# Mutations in an antibody Fv directed at peroxisomal membrane associated protein 20

The target was peroxisomal membrane associated protein 20 from leotiomyceta.

Target sequence: MTLRRKMLTMIPISRPTYFAARRILSAHETSFRERFHKSSATMVKVGDTIPNVELFEGAPDKKVDIGKELSSGKGLIVTIPAAYSPHCTASHIPGYIANPKLKDAGKVFVVSINDPFVMKAWSEQLDPEYKSGIRYLGDVHGELIKALDLEFDSKAIFGVNRSKRAAIRVQDGKVESFEVEPDNVGVSVTAAEKILA

Starting Fv, numbered sequentially along each chain: VH: QVHLVQSGAEVKEPGSSVTVSCKASGGSFSGLQTSWVRQAPGQGLEWMGGIIPSSGAATSAQRFQGRVTFTADESTTTVYMDLSSLRSDDTAVYYCAREKLVPMKKLPLGYLFTIGSWGQGTLVTVSS VL: EIVMTQSPATLSLSSGERATLSCRASRSVLTLLAWYQQKPGQAPRLLIYDASTLETGFSARFAGSGSGTEFTLTISSLQSEDSAIYYCQQNLYSKYYTFGQGTKVEIK

Co-folded model of the target and the binder:
């Protein structure tokens, strides 16, 4: 059996280098550990409290504290890599909009690392008049995505890191269950018919 | 735009394995899925699975899991399908097919994936 | 798995007649449905994507419609070069394609 796949020129034992924004300020260090930090110390777990993070709803002056919004009752957070990306736009979010069980999911938020202007333009076209009841929020600074440990290196495609595709069921401000796409971007375990079943 | 050329026909014995290659020229290779679809004589199209060359992410249809492996070589822009434990009912024409992005009609600036280009097909005959 | 069911199995029609091919999905595929034309000895060709968008290089005699679970391909004035097998295919998530079993269109 011959394994033929693309191997990026990665340094497998050495530290990942995706701290490009910090390289100007960091010393020209040859150190082996400090340059390569894993941010996986805080993984999403069942029972975790949804953090109080301000997200943007359609305009820079329209802020929503997602932790407060979900502090009581049932909710669902669906995170996506990017507004307007093919899977998000063609099938993933339309599947939630069209699913008759959406009404039973409580407060439903779609979250992306996008500015609020992009999120508004995209969501208005996708969900006219917001008839589904879904709210579309921009995590402009990536604060929620980082706090949930859902960030992945997508600089080659998007120029910045983005969110993995995930679905998080919430009860009274706490994570009840979650699914994260194993390939970060595809639609399988986070599909509407699986999450809303 | 994308041109897919597959390896030649093969005659195999039951229990053996086959590798079919699919070389792409023109257009983008990485980031788009290459699927494999087979067609037994007189039968319809059966999707077997596919691979995204840039990530190596592969998916197999349930009925082929454990028997099929997909690999990609970006340096030669070639995708491979390896099918093991061949049986006489594996006799078929095997196609590679490359997805492409196409614009959505209903949503301006929206795109979706569809299968665009097909290779010429590779006949694999499993004799008993 | 999303099962795609086509009917009829064979359409035998005279030149100039209207052909109507049906495709049913076992559950909603939204508009993420494609049609392929396959002539004898050839690989399939993409004909229609997104349920209703005609691929470049095909006559406007071909039209696709439908959404959810029910889809139709129509050939408005059947020509001899339209004799082929037509397959519908769902691509809801682009990772798990399934094809219908095909409808053979032939000229009497």
């Amino acid at each position: 059996m011959t394994l033929r796949r693309k191997m990026l020129t990665m340094i497998p034992i050495s530290r990942p280098t995706y701290f490009a924004a910090r390289r100007i300020l960091s010393a020209h260090e040859t150190s082996f550990r400090e340059r390569f930090h894993k941010s996986s110390a805080t993984m999403v777990k069942v029972g975790d409290t949804i953090p109080n993070v301000e997200l943007f709803e359609g305009a820079p002056d329209k802020k929503v504290d997602i932790g407060k919004e979900l502090s009581s009752g049932k909710g669902l957070i669906v995170t996506i890599p990017a507004a307007y990306s093919p899977h998000c736009t063609a099938s993933h979010i339309p599947g939630y909009i069209a699913n008759p069980k959406l009404k039973d999911a409580g407060k439903v938020f779609v979250v992306s690392i996008n500015d609020p202007f992009v999120m508004k333009a995209w969501s208005e076209q996708l969900d006219p008049e917001y008839k589904s009841g879904i709210r579309y929020l921009g995590d402009v600074h990536g604060e929620l995505i980082k706090a949930l440990d859902l960030e992945f290196d997508s600089k080659a495609i998007f120029g910045v890191n983005r969110s993995k595709r995930a679905a998080i069921r919430v009860q009274d401000g706490k994570v009840e269950s979650f699914e994260v796409e194993p390939d970060n971007v595809g639609v399988s375990v986070t599909a509407a018919e699986k999450i809303l079943a | 735009q994308v041109h897919l050329v597959q390896s030649g026909a093969e005659v195999k014995e039951p229990g053996s394995s086959v590798t079919v290659s699919c070389k792409a020229s023109g257009g983008s290779f990485s980031g788009l899925q290459t699927s494999w679809v087979r067609q037994a004589p007189g039968q319809g199209l059966e999707w077997m699975g596919g691979i995204i060359p840039s990530s190596g992410a592969a998916t197999s249809a349930q009925r082929f899991q454990g028997r099929v492996t997909f690999t990609a070589d970006e340096s030669t822009t070639t995708v491979y399908m390896d099918l093991s434990s061949l049986r006489s009912d594996d006799t078929a024409v095997y196609y590679c097919a490359r997805e492409k992005l196409v614009p959505m009609k209903k949503l301006p600036l929206g795109y979706l994936f569809t299968i665009g280009s097909w290779g010429q097909g590779t006949l694999v005959t499993v004799s008993s | 798995e999303i099962v795609m069911t086509q009917s009829p199995a064979t359409l035998s029609l005279s030149s100039g007649e209207r052909a109507t091919l049906s495709c049913r999905a076992s559950r909603s595929v939204l508009t993420l449905l494609a049609w392929y034309q396959q002539k004898p000895g050839q690989a399939p060709r993409l004909l229609i994507y997104d349920a209703s968008t005609l691929e470049t290089g095909f006559s406007a005699r071909f039209a696709g419609s439908g959404s959810g679970t029910e889809f139709t391909l129509t050939i408005s004035s059947l020509q001899s070069e339209d004799s082929a097998i037509y397959y519908c295919q769902q691509n809801l998530y682009s990772k798990y394609y399934t094809f219908g079993q095909g409808t053979k269109v032939e000229i009497k």

All structures and changes in binding were computed, not measured.

## Design 1

Introduced into the Fv, heavy-chain G31F/L112M/F113Y and light-chain L92V improved predicted affinity. Heavy-chain Phe31 in CDR-H1 packed against target Ile157, a hydrophobic contact that glycine had not provided. In CDR-H3, Tyr113 stayed against target Pro86 and His87, while Met112 remained peripheral. Light-chain Val92 kept the backbone hydrogen bond to target Ser91.

As the pose shifted, light-chain Ser94 gained hydrogen bonds to the backbone of target Val187, and light-chain Tyr93 lost contact with that residue and its hydrogen bond to target Glu193. No single mutation could be credited. This design became the parent.

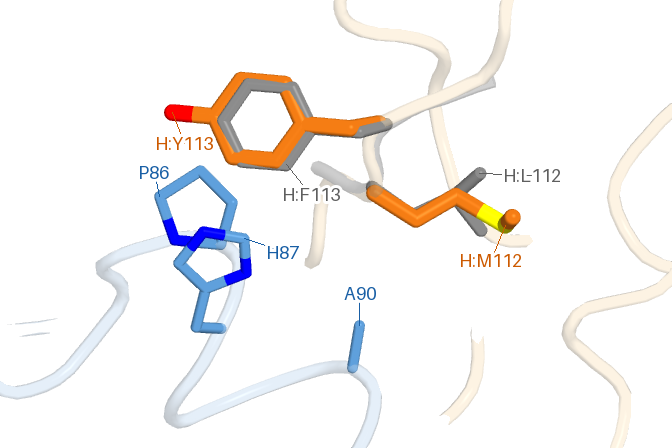
Heavy-chain F113Y/L112M beside target Pro86, His87 and Ala90, with old side chains gray, new ones orange and target residues blue. The close-ups each come from a single predicted structure, whose polar contacts are dashed; the text goes by what most predictions agree on, which may be fewer bonds.

## Design 2

The heavy-chain G110L variant, modelled with the target, appeared to bind far more weakly than the parent. Gly110 in CDR-H3 had only grazed target Thr89, and the variant yielded no reliable pose. Leucine is bulkier and restricts the backbone more, which this parent may not have accommodated. The mutation was not kept.

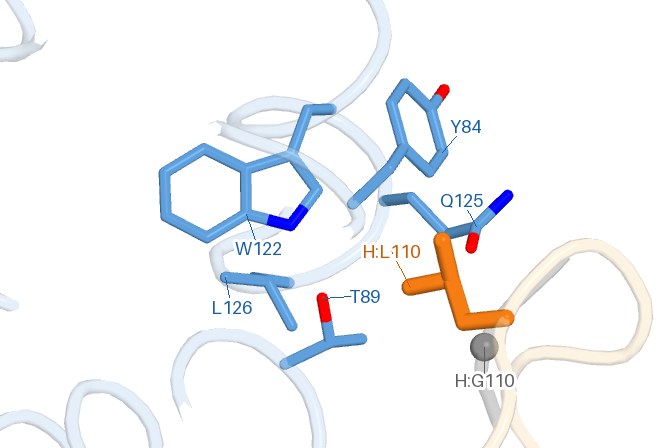
Heavy-chain G110L laid onto the parent's pose, near target Tyr84, Thr89 and Gln125.

## Design 3

With heavy-chain P108K/Y111S/Y113H and light-chain Y93L, predicted binding was greatly diminished. Heavy-chain Pro108 and Tyr111 had been marginal contacts, whereas heavy-chain Tyr113 had packed against target Pro86 and His87, and light-chain Tyr93 against target Ala191. Replacing three tyrosines may have removed too much packing surface, but the complex could not be modelled with confidence. The parent was retained.

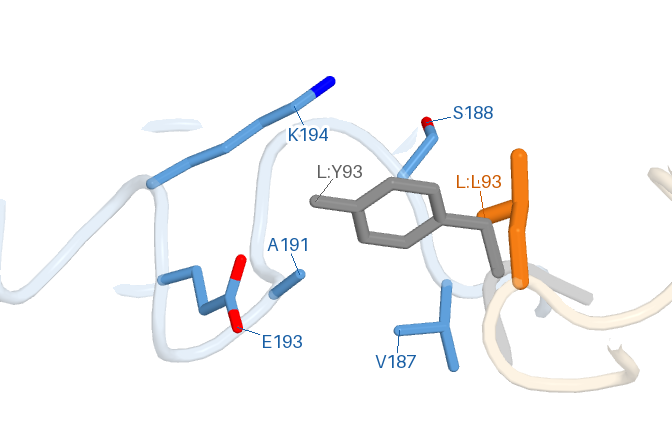
Light-chain Y93L laid onto the parent's pose, near target Val187, Ala191 and Glu193.

## Design 4

Computed binding deteriorated sharply after heavy-chain L107M and light-chain R27Y/L30P/L32K. Heavy-chain Leu107 had rested on target Gln125 and Leu126. In light-chain CDR-L1, Arg27 had formed a salt bridge with target Glu193, Leu30 had covered target Ser91 and Pro94, and Leu32 had met target Ala90. No dependable pose emerged, although losing the salt bridge and placing a charge beside alanine were plausible costs. The set was discarded.

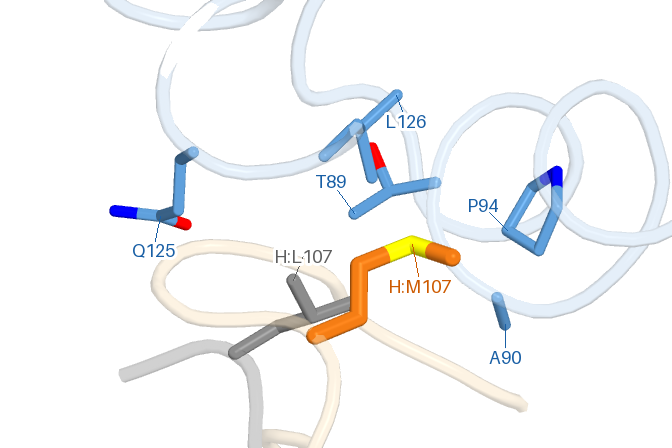
Heavy-chain L107M laid onto the parent's pose, near target Thr89, Gln125 and Leu126.

## Design 5

For heavy-chain P108E and light-chain Y93L/S94T, the model indicated impaired binding. In a shifted pose, heavy-chain Glu108 gained a backbone hydrogen bond to target Gln125. In CDR-L3, light-chain Leu93 only brushed target Ala191, where tyrosine had packed. Light-chain Thr94 preserved the hydrogen bonds to target Val187 but no longer packed against it. The lost packing may have outweighed the new bond, and the parent stood.

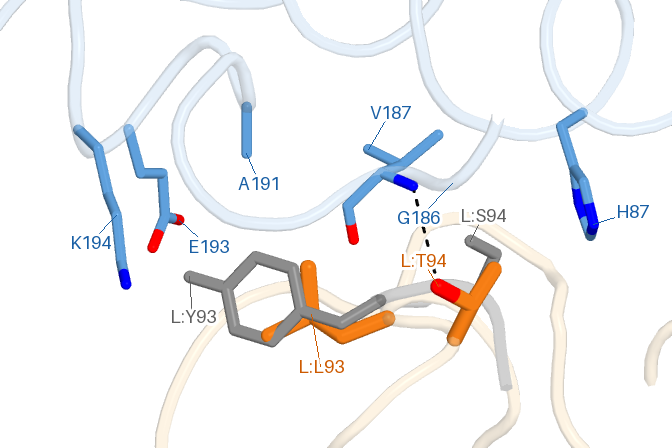
Light-chain S94T/Y93L beside target His87, Val187 and Ala191.

## Design 6

The affinity predicted for heavy-chain L107S declined steeply from that of the parent. No reliable pose was obtained. Serine is small and polar, and presumably could not replace the leucine's packing against target Gln125 and Leu126, on which this parent seemed to depend. Leucine was retained.

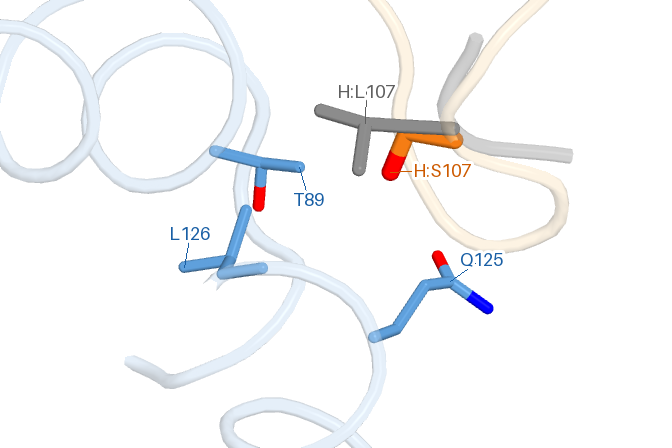
Heavy-chain L107S laid onto the parent's pose, near target Thr89, Gln125 and Leu126.

## Design 7

Introducing heavy-chain L109I/Y111E/Y113R and light-chain L32I severely compromised predicted affinity. Heavy-chain Leu109 had packed against target Tyr84, and light-chain Leu32 against target Ala90. Two charged residues replaced tyrosines near target Pro86, a nonpolar ring unlikely to compensate for their desolvation. The pose was too uncertain to identify the cause, and none of the mutations was kept.

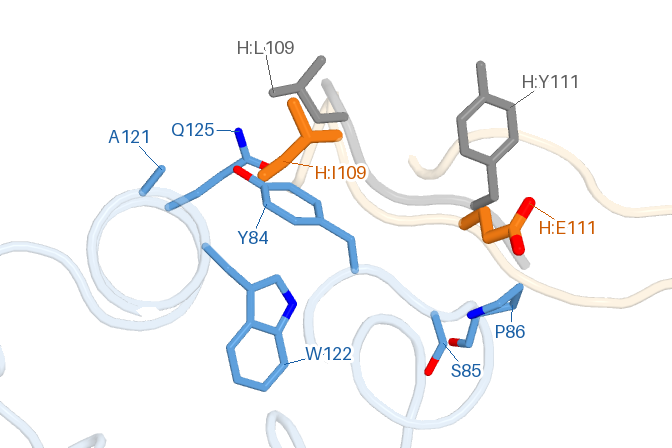
Heavy-chain L109I/Y111E laid onto the parent's pose, near target Tyr84, Pro86 and Trp122.

## Design 8

The variant carrying heavy-chain F31L/L101D and light-chain L32Y/K95P was modelled as a much weaker binder, with no trustworthy pose. Heavy-chain Phe31 and Leu101 had packed against target Ile157 and Pro86, respectively. Light-chain Leu32 had contacted target Ala90, and light-chain Lys95 had hydrogen-bonded to target His87. Aspartate beside Pro86 or a bulky tyrosine beside Ala90 may have fitted poorly, but neither was tested alone. The parent was unchanged.

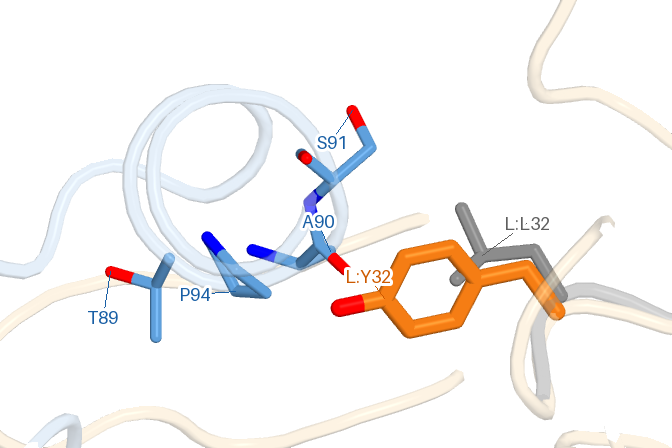
Light-chain L32Y laid onto the parent's pose, near target Ala90, Ser91 and Pro94.

## Design 9

In the heavy-chain Y111F mutant, predicted binding was essentially preserved. Although the pose shifted, either ring made only glancing contact with target Pro86 and Ala90, suggesting that the hydroxyl contributed little. Design 1 remained the parent.

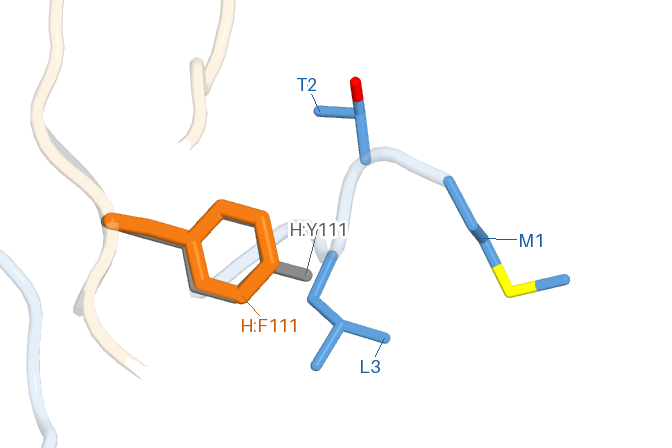
Heavy-chain Y111F shown with target Met1, Thr2 and Leu3.

## Design 10

Computed binding improved after heavy-chain Q33S/G110L and light-chain V92F. Heavy-chain position 33 in CDR-H1 made no stable target contact before or after. In a shifted pose, heavy-chain Leu110 packed against target Tyr84, Thr89 and Gln125, while heavy-chain Leu107 and Leu109 lost their packing in that region. Light-chain Phe92 added packing on target Ser91 to the existing backbone hydrogen bond. Heavy-chain Phe31 also reached target Ala156, and light-chain Lys95 reached target Ser188.

Because G110L alone had fared badly in design 2, its fit apparently depended on one or both accompanying mutations. This design became the parent.

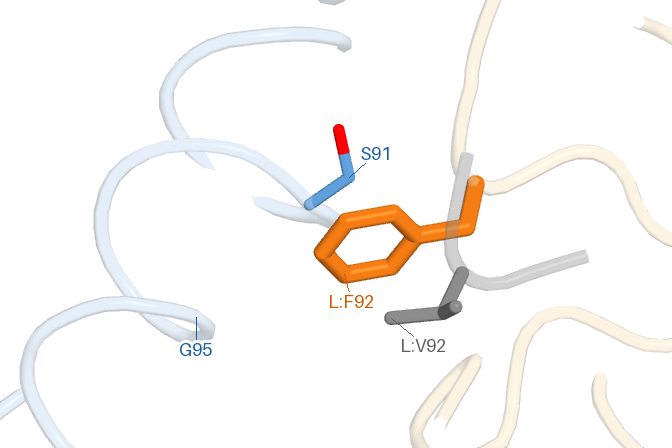
Light-chain V92F beside target Ser91 and Gly95.

## Design 11

For heavy-chain Y113F and light-chain L30D/F92M/Y96F, the model indicated greatly impaired binding and gave no dependable pose. Heavy-chain Tyr113 had packed against target Pro86 and His87. Light-chain Leu30, Phe92 and Tyr96 had packed against target Pro94, Ser91 and Ser188, respectively. A carboxylate beside Pro94 and the loss of the ring over Ser91 were possible causes, but could not be separated. The set was discarded.

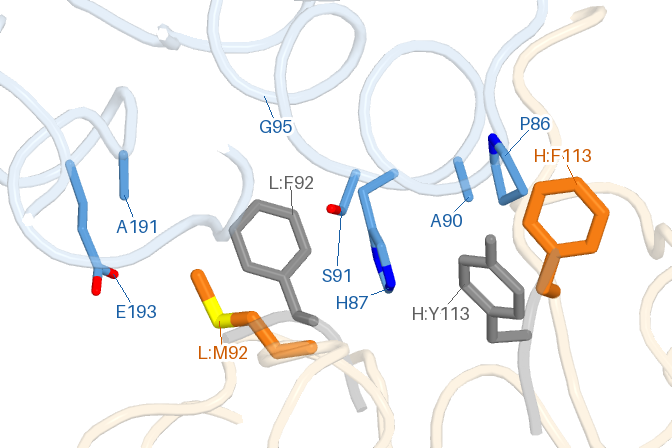
Light-chain F92M and heavy-chain Y113F with target Pro86, His87 and Ser91.

## Design 12

The affinity predicted for light-chain Y93M fell far below that of the parent. Tyrosine had packed against target Ala191 and, in this parent, hydrogen-bonded to target Glu193. Methionine packed against target Ser188 and Ala191 but lacked that bond, and its flexible chain may have been a poor substitute for a rigid ring. Tyrosine was retained.

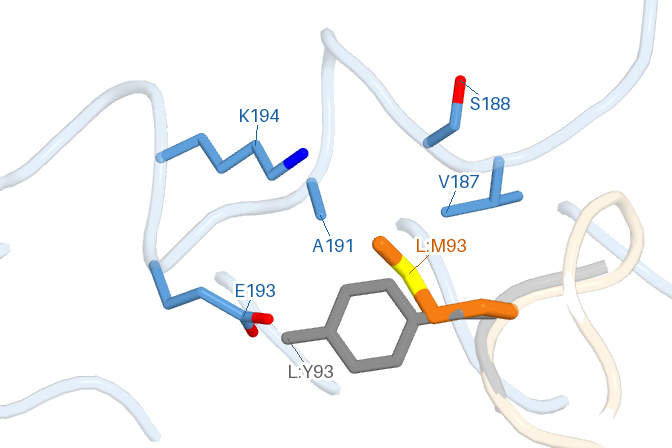
Light-chain Y93M beside target Ser188, Ala191 and Glu193.

## Design 13

Introduced alone, light-chain K95P improved predicted affinity. Lysine had packed against target Ser188, whereas proline packed against target Asp183 in a shifted pose. This exchange did not clearly explain the gain, although proline may have stiffened CDR-L3 in a suitable conformation. The same mutation had been part of design 8, so a poor combination did not rule out each of its members. This design became the parent.

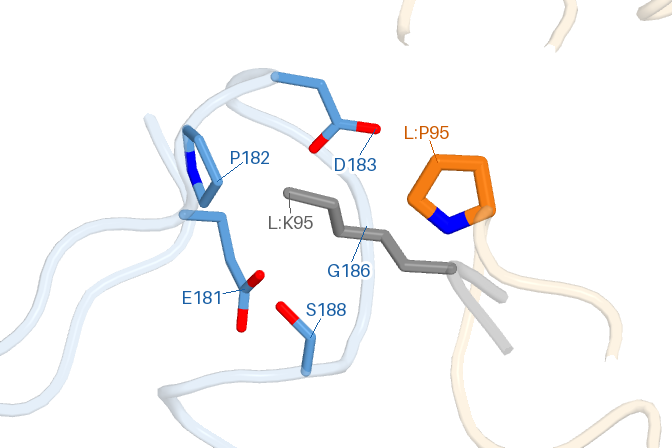
Light-chain K95P beside target Asp183, Gly186 and Ser188.

## Design 14

The light-chain F92L variant appeared to bind far more weakly in the model. Phenylalanine had covered target Ser91 and Gly95, where the absence of a side chain can let a flat ring lie close to the helix. Leucine kept only the packing on Ser91 and lost the backbone hydrogen bond. The pose shifted, and light-chain Ser94 lost one hydrogen bond to target Val187. Leucine had bonded to Ser91 in the starting Fv, so that loss probably reflected the altered pose. Phenylalanine was retained.

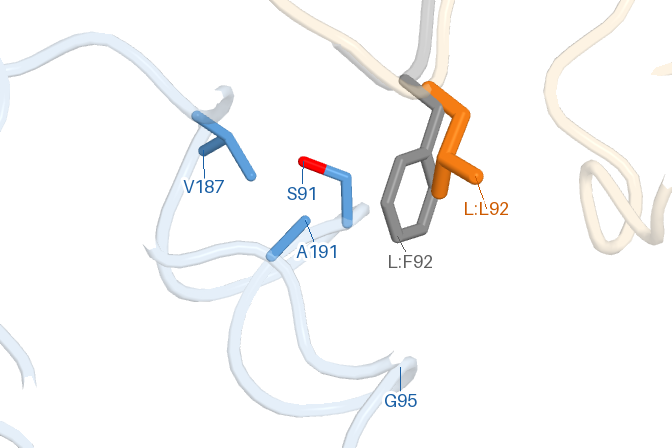
Light-chain F92L beside target Ser91, Gly95 and Val187.

## Design 15

With light-chain Y93N, predicted binding was greatly diminished. Asparagine gained a hydrogen bond to the backbone of target Val187 but gave up the packing on target Ala191. As the pose shifted, light-chain Phe92 also lost contact with target Gly95. Together with the leucine and methionine variants, this suggested that the tyrosine ring helped to seat the loop. The mutation was not kept.

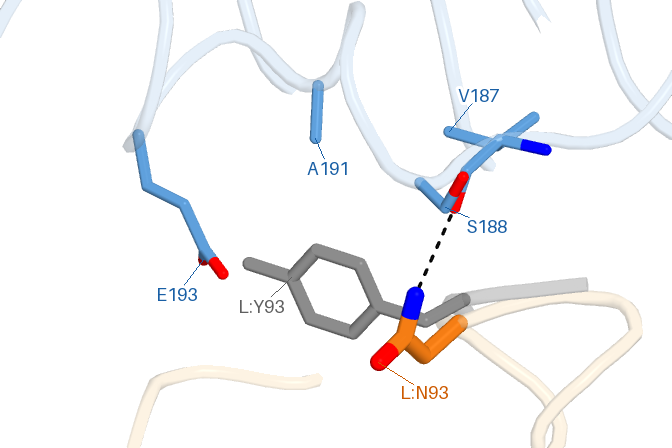
Light-chain Y93N beside target Val187, Ser188 and Ala191.

## Final design and target preferences

Design 13 was the best overall, with a confidently modelled interface and predicted binding far better than that of the starting Fv. It carried heavy-chain G31F/Q33S/G110L/L112M/F113Y and light-chain L92F/K95P.

Final sequence: VH: QVHLVQSGAEVKEPGSSVTVSCKASGGSFSFLSTSWVRQAPGQGLEWMGGIIPSSGAATSAQRFQGRVTFTADESTTTVYMDLSSLRSDDTAVYYCAREKLVPMKKLPLLYMYTIGSWGQGTLVTVSS VL: EIVMTQSPATLSLSSGERATLSCRASRSVLTLLAWYQQKPGQAPRLLIYDASTLETGFSARFAGSGSGTEFTLTISSLQSEDSAIYYCQQNFYSPYYTFGQGTKVEIK

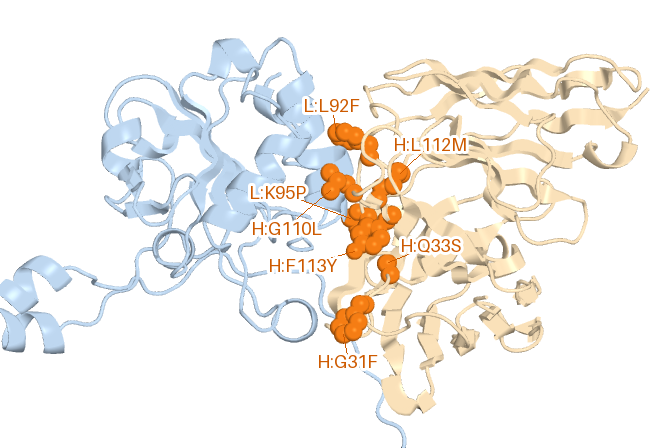
The final complex, with the target pale blue, the Fv pale orange and side chains that differ from the start shown as orange spheres.

The predictions favored nonpolar and aromatic coverage of the target surface from Tyr84 to Gly95. Heavy-chain Leu101, Met104, Leu110 and Tyr113 supplied it together with light-chain Leu30, Leu32 and Phe92, while heavy-chain Phe31 covered target Ile157. Leu110 was favored only alongside other mutations. Heavy-chain framework and CDR-H2 residues also contacted target Leu3 to Lys6, including a salt bridge from heavy-chain Asp82 to target Arg4, but these positions were not varied.

The clearest predicted preferences lay in light-chain CDR-L3: phenylalanine at 92 over target Ser91 and Gly95, tyrosine at 93 against target Ala191, and proline at 95 beside target Asp183. Light-chain Ser94 anchored the loop through hydrogen bonds to target His87 and Val187.

The predictions disfavored replacing either ring at light-chain 92 or 93 with a smaller side chain, even when a hydrogen bond was gained. They also disfavored serine at heavy-chain 107 while its leucine packed against the target. Charges facing target Pro86, Ala90 or Pro94 likewise appeared best avoided, although that evidence came only from combined mutations.